The target is a tail fiber assembly protein from Enterobacteriaceae.

Target sequence: MINFKKFTSYTPDEDKSELVEAGVVFLRDENGNDWYECQKFFHENTIKIVYDSDNIVVSISNDVSTLWPVGASVAEIEILPEGVDINGNWMFDGKNVVERVRTADELKAMAESRRTG

Starting minibinder sequence: SYNDIRSPEDNPRKIAEDLLKMIRDIREGKFSYLAAGLGFKRDGIYYEVQRIVEKDDDGEIVAEIIVEAENGDEELEEEILEELEEFLEELLSQ

Structure prediction before any mutation:
Amino acid sequence: MINFKKFTSYTPDEDKSELVEAGVVFLRDENGNDWYECQKFFHENTIKIVYDSDNIVVSISNDVSTLWPVGASVAEIEILPEGVDINGNWMFDGKNVVERVRTADELKAMAESRRTG
Amino acid sequence: SYNDIRSPEDNPRKIAEDLLKMIRDIREGKFSYLAAGLGFKRDGIYYEVQRIVEKDDDGEIVAEIIVEAENGDEELEEEILEELEEFLEELLSQ
């Protein structure tokens, strides 16, 4: 399963300095894999998801070139659940996209926010 | 290739081009839902753009662009959306 985690911006090697000066931003995952090089490992017409540091799905695409995963991770999956969206209700569990399970602390915070007065 | 390396910070045309590709890919029947969000910066203000394309139960393609400025200025959001719509019209006329 393709899963590149935690992309951040970085300054590439000197042989890329003209691209940086031209405004190209470089990203690499937690293992040092460059985002533009990562793209060639994804298969055509499969499902690609971008998920954030809380594992919430924030993008869904068939074309990795449409994605910009700064501060996020990118995985290739085979099955997209019916009714999926990017409204914060879906997360990646390391293999599948599943409905978000809210923690007890999140539920408590939501209830307290509602009762402020 | 480096011709495909783009910074989203100043490229509303790329945003429009990608949306048209998402629509085409949905129309070709491989997917029923695509959603791609990115951010860019203009005149010191950060914007988030969500592009959502889906095929409903009747087979109709629905496409949506949502623009949100970090400062909540709705006039600025509308200006960005109008610019994207102009690029979409230009691209569709080619």

All structures and effects described here are computed rather than measured, and each outcome comes from comparing scores of predicted interfaces.

The first variant, Y33H/Q50L, is predicted to be damaging. Y33, on the binder's first strand, rests against target I60 and D85, while Q50 on the second strand only grazes target V58 and I86. The model cannot place the variant reliably. Histidine is smaller and more polar than tyrosine and may cover this patch less well, but either substitution could be responsible.

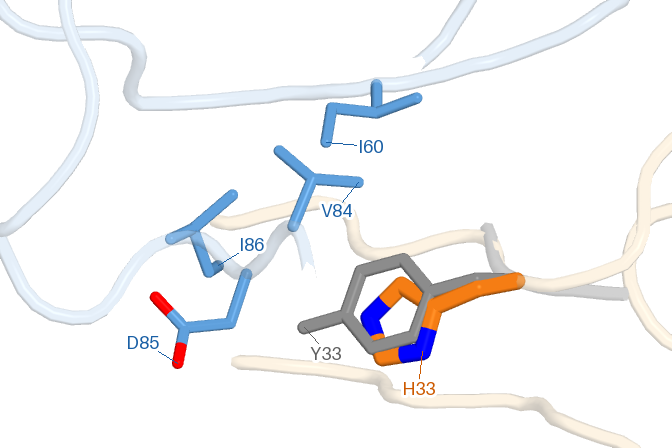
Y33H laid onto the earlier pose near target I60, V84, D85 and I86, with the old side chain gray, the new one orange and target residues blue. Here and below, any dashes link polar atoms that lie close in one sampled model; only those that persist from model to model count as bonds in the text.

D25S/A35D is inferior to the starting design by the score. D25, in the binder's first helix, hydrogen-bonds to target N62. A35, on the first strand, pairs its backbone with target I60 and sets its methyl group against target I86. The variant's binding mode is uncertain. Serine may be too short for the hydrogen bond, and aspartate would bring a charge into a nonpolar spot, though the two effects cannot be separated.

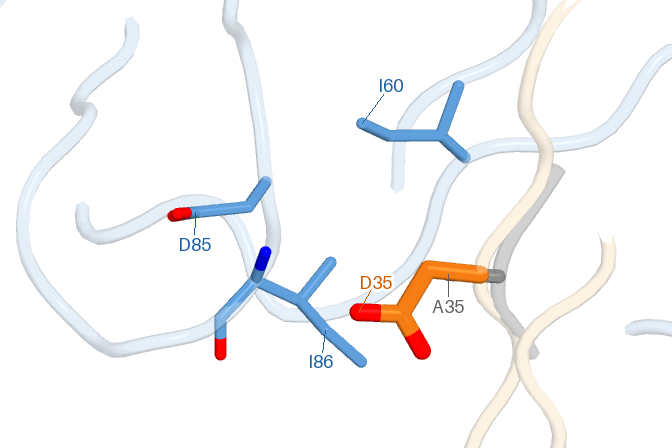
A35D laid onto the earlier pose, with target I60, D85 and I86.

Y46E is predicted to be advantageous and becomes the best design so far. Neither tyrosine nor glutamate at this position on the binder's second strand makes a lasting contact with the target. Elsewhere, binder Y2 gains a contact with target Y36. Any benefit is presumably indirect, and the contacts do not show how it arises.

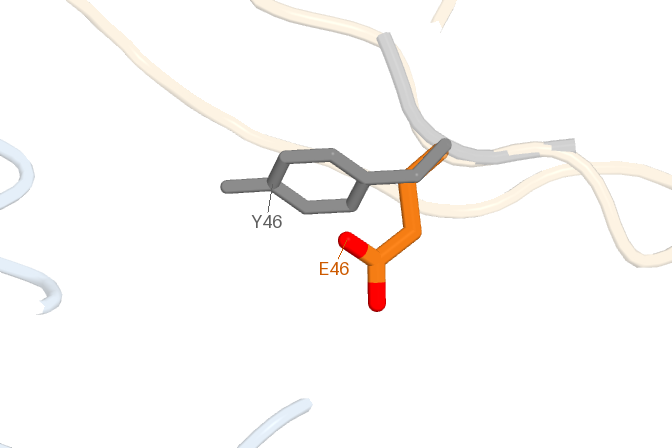
Y46E with the old binder laid onto the new pose, where no target residue is close enough to be drawn.

Made on this new background, A35F is expected to be a much weaker binder. The alanine lies against target I86 while its backbone bonds to target I60, and with phenylalanine the model finds no dependable arrangement. A bulky ring probably cannot fit where the two backbones approach so closely. Together with the earlier aspartate variant, this suggests that the site needs a small side chain.

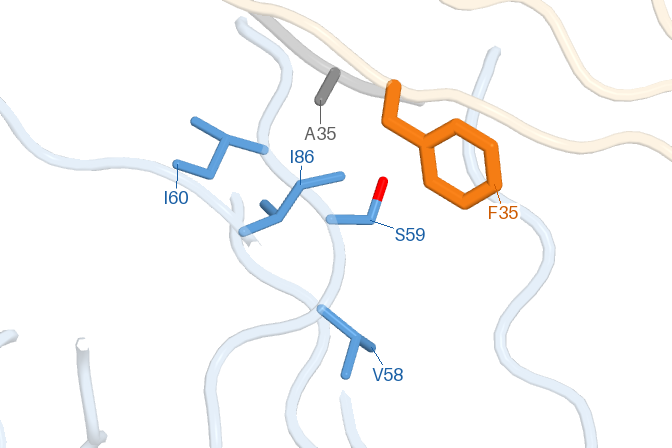
A35F beside target V58, S59, I60 and I86.

F31Y is predicted to be strongly deleterious. F31, in the loop before the binder's first strand, lies against target I47 and N62, and the tyrosine variant has no well-defined placement. The only addition is a hydroxyl group, which may crowd the site or be buried without a hydrogen-bond partner.

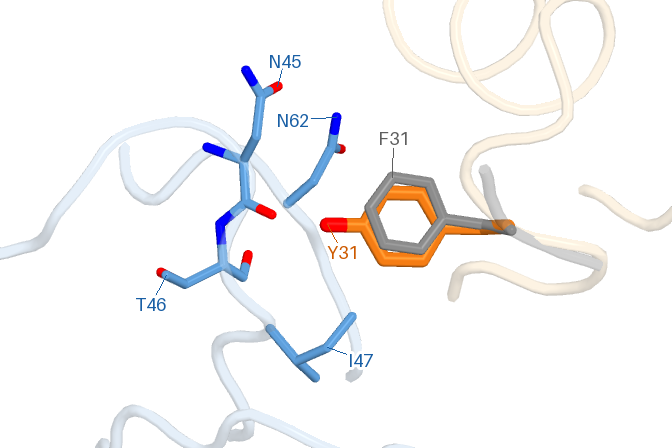
F31Y laid onto the earlier pose, with target N45, T46, I47 and N62.

K14D is far inferior to the best design so far by the score. From the binder's first helix, K14 donates a hydrogen bond to the backbone of target S65. After the substitution, the docking is unresolved. Aspartate is much shorter and cannot donate that bond, and its negative charge may also sit poorly near a target loop that includes D63.

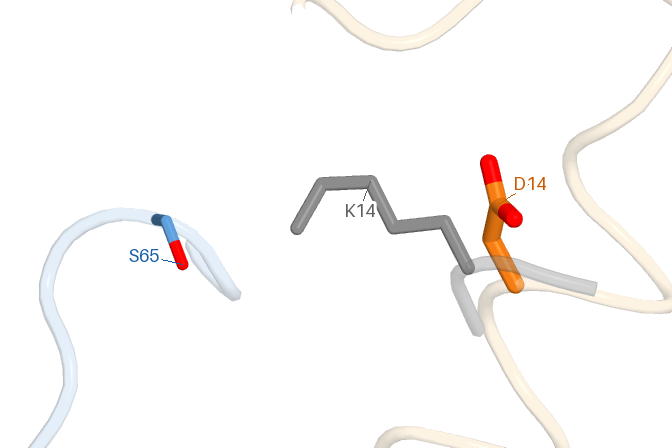
K14D next to target S65.

R6Q is expected to be a weaker binder. R6, in the binder's N-terminal loop, only brushes target V24, yet the glutamine variant cannot be positioned with confidence. Losing a positive charge might matter against this acidic target, but so faint a contact does not explain the result.

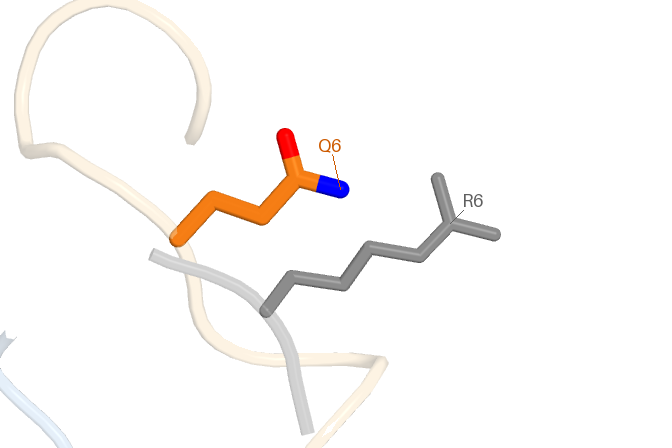
R6Q, with no target residue near enough to be drawn.

The variant P8N/L38P is predicted to be severely damaging. P8, near the start of the binder's first helix, nestles against target A22 and G23, and L38 on the first strand lightly touches target L67 and W68. No trustworthy complex emerges. Asparagine gives up proline's rigid, nonpolar ring, while proline at position 38 removes a backbone NH and could distort the strand. Either or both may contribute.

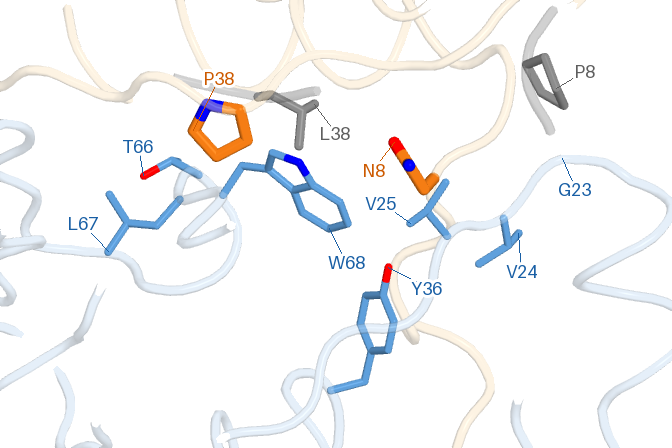
P8N/L38P laid onto the earlier pose, with target residues including G23, V24, T66, L67 and W68.

By the score, S1H is inferior to the best design so far. The binder's N-terminal serine has only a glancing contact with target Y36, and histidine leaves the binding mode in doubt. A larger residue might disturb the neighboring binder Y2, but the contacts offer no clear reason.

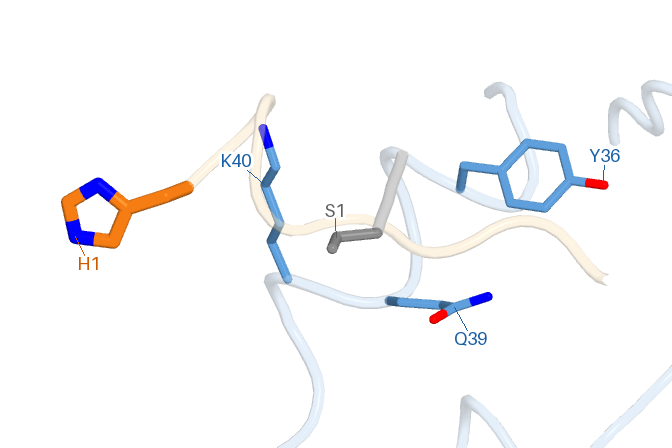
S1H laid onto the earlier pose, with target Y36, Q39 and K40.

Y33R/L38D is expected to bind far more weakly. In the best design so far, binder Y33 lies against target I60 and D85 and hydrogen-bonds to the backbone of target I86, while binder L38 skims target L67 and W68. The variant has no reliable orientation on the target. Arginine could in principle pair with target D85, but it lacks the aromatic ring, and aspartate is poorly suited to a strand beside nonpolar residues. The loss cannot be assigned to one substitution.

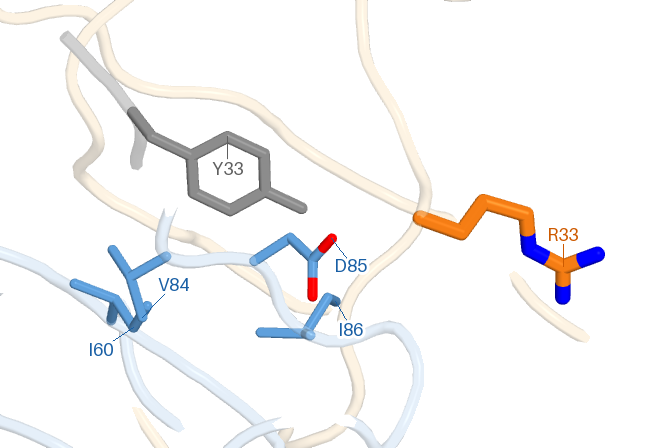
Y33R laid onto the earlier pose, with target I60, V84, D85 and I86.

N11F/R51M is predicted to be highly advantageous and becomes the best design so far. N11, in the binder's first helix, has no persistent target contact, whereas F11 lies against target G23 and V24. On the second strand, R51 hydrogen-bonds to the backbone of target T66, and M51 gives up that bond without a stable replacement.

New backbone-to-backbone hydrogen bonds also join binder G37 to target T66 and binder K41 to target G23. The N-terminal region rearranges its contacts: binder Y2 gains target V24 and loses K16, while binder I5 and P8 lose target Y36 and G23, respectively. Covering the nonpolar G23–V24 patch plausibly helps, as could a closer seating of the first strand once the arginine is gone, but neither substitution is tested alone.

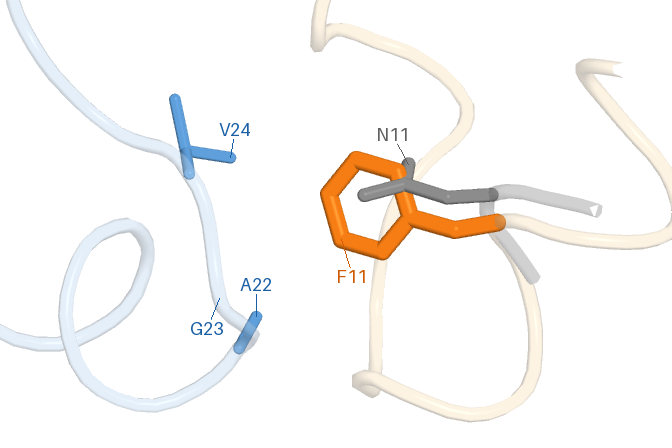
N11F beside target A22, G23 and V24.

Built on that design, F11I/A36G/L38A is superior by the score and takes over as the best design so far. Binder I11 keeps the contact with target G23 and V24, so an aromatic ring is not required there. On the first strand, A36 rests on target T66, whereas G36 has only faint contacts with target S59, I60, T66 and L67. A38, like the leucine before it, just reaches target W68.

Side contacts are lost between binder Y2 and target F26, binder K41 and target G23, and binder E48 and target W68. Smaller side chains may let the strand settle more comfortably, but the contacts do not account for the gain or show which substitution provides it.

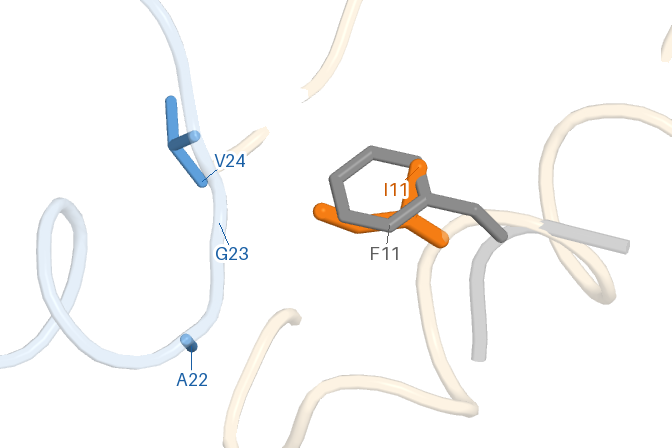
F11I beside target A22, G23 and V24.

G37A is predicted to be neutral, and the glycine is kept. Both residues on the binder's first strand make the same backbone hydrogen bond with target T66, which suggests that there is room for a methyl group. Binder Y2 and E48 regain their contacts with target F26 and W68, while binder K21 loses its close packing with target D63, with no clear net effect.

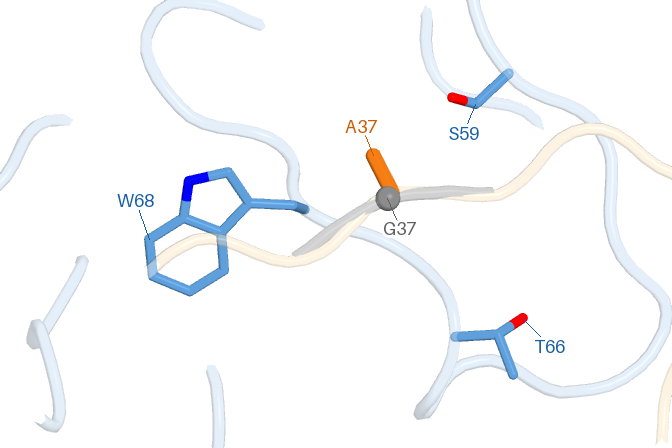
G37A with target S59, T66 and W68.

I11Y/D18H is expected to be a weaker binder than the best design so far. Both positions lie in the binder's first helix. Y11 still covers target G23 and V24, H18 meets target T66 as the aspartate does, and binder I5 adds a contact with target A22. The contacts alone therefore do not explain the decline. Tyrosine's hydroxyl may suit the nonpolar patch poorly, or histidine may fit less well against the threonine.

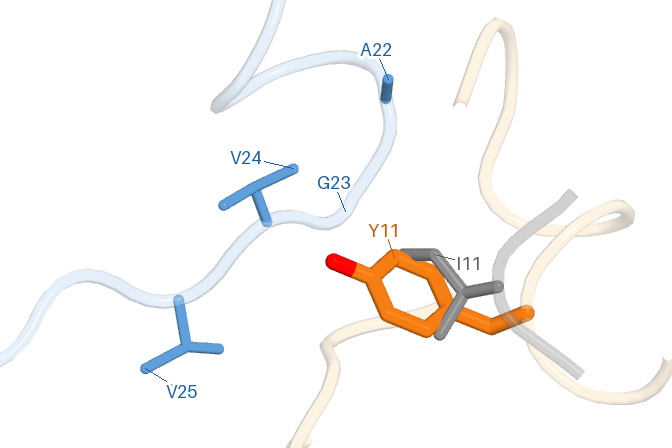
I11Y with target A22, G23, V24 and V25.

The pair I5V/D25E is predicted to be tolerated, scoring about the same, and is not carried forward. In the binder's N-terminal loop, valine touches target V24 just as isoleucine does. In the first helix, the longer glutamate preserves the hydrogen bond to target N62 and also lies against that residue. These conservative substitutions retain the chemistry at each site, which probably explains the unchanged outcome.

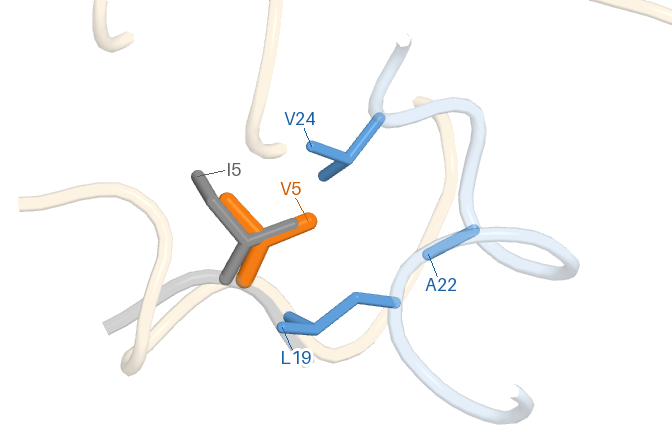
I5V with target L19, A22 and V24.

I11M/Y33W/G36M is predicted to be strongly deleterious. Before the change, binder I11 covers target G23 and V24, and binder G36 sits lightly against target S59, I60, T66 and L67. Binder Y33 contacts target I60, D85 and I86 and bonds to the I86 backbone. The model cannot settle on a placement for the variant. Tryptophan lacks tyrosine's hydroxyl, and methionine at position 36 may crowd the closely paired strand, but the share of each substitution is unknown.

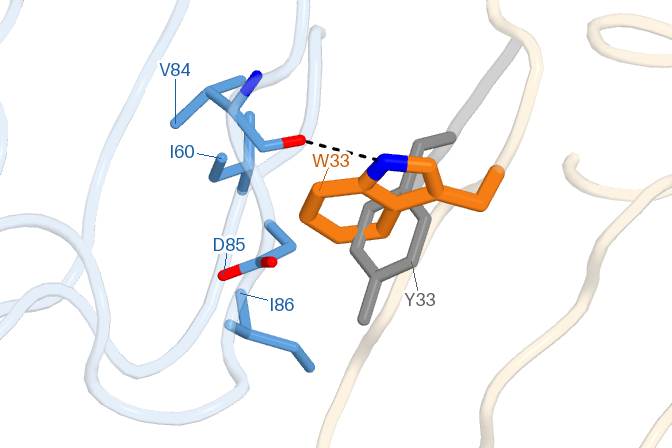
Y33W with target I60, V84, D85 and I86.

R6D/A38P/E48D is far inferior by the score. In the binder's N-terminal loop, D6 loses the arginine's faint contact with target A22. On the strands, P38 grazes target T66 as well as W68, and D48 stays marginally in touch with target W68 and V70, as the glutamate does. Farther away, binder Y2 loses target L19 and Y36, and binder Y33 loses its hydrogen bond to target I86, although binder N3 and I5 gain target Y36 and A22. Proline may distort the first strand and shift these anchors, but the charge reversal and the shorter acid could also contribute.

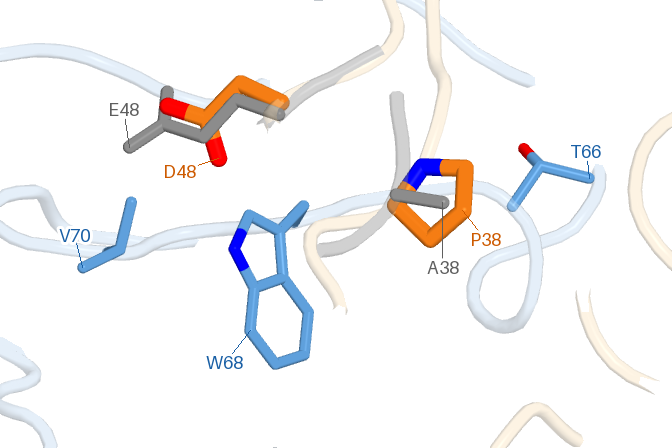
E48D and A38P with target T66, W68 and V70.

The best design overall comes from F11I/A36G/L38A. It differs from the start by N11I/A36G/L38A/Y46E/R51M, is far superior to it by the score, and has a confidently predicted interface.

Final sequence: SYNDIRSPEDIPRKIAEDLLKMIRDIREGKFSYLAGGAGFKRDGIEYEVQMIVEKDDDGEIVAEIIVEAENGDEELEEEILEELEEFLEELLSQ

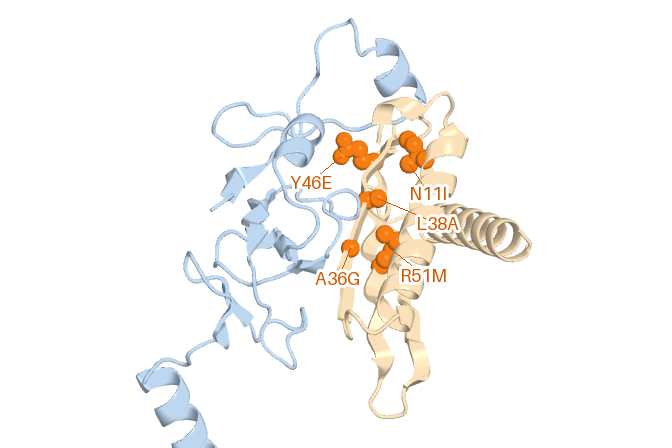
The whole final complex, with the target pale blue, the binder pale orange and the side chains that differ from the start as orange spheres.

Against this target, the predictions favor a binder strand that lies close enough for backbone hydrogen bonds, from binder A35 to target I60, G37 to target T66 and K41 to target G23. Small side chains suit its middle: alanine at binder positions 35 and 38, glycine at 36, and glycine or alanine at 37. Around the strand, binder F31 meets target N62, L34 meets target S61, and I52 meets target I86. Tyrosine is favored at binder position 33, where it both covers target I60, D85 and I86 and bonds to the I86 backbone.

The target's G23–V24 patch appears to want nonpolar cover, supplied by isoleucine at binder position 11 and isoleucine or valine at 5, with binder Y2 spanning target L19, V24 and Y36. The target's N62–T66 loop takes polar partners from the binder's helix: aspartate or glutamate at 25 for N62, K21 for a salt bridge with D63, and D18 against T66.

The predictions argue against bulk at binder position 35, a hydroxyl on F31 and an acid in place of K14. They also favor leaving binder S1 and R6 alone, for unclear reasons. Replacing binder Y33, or putting aspartate at 35, methionine at 36, or proline or aspartate at 38, also looks risky, though that evidence comes only from combined substitutions.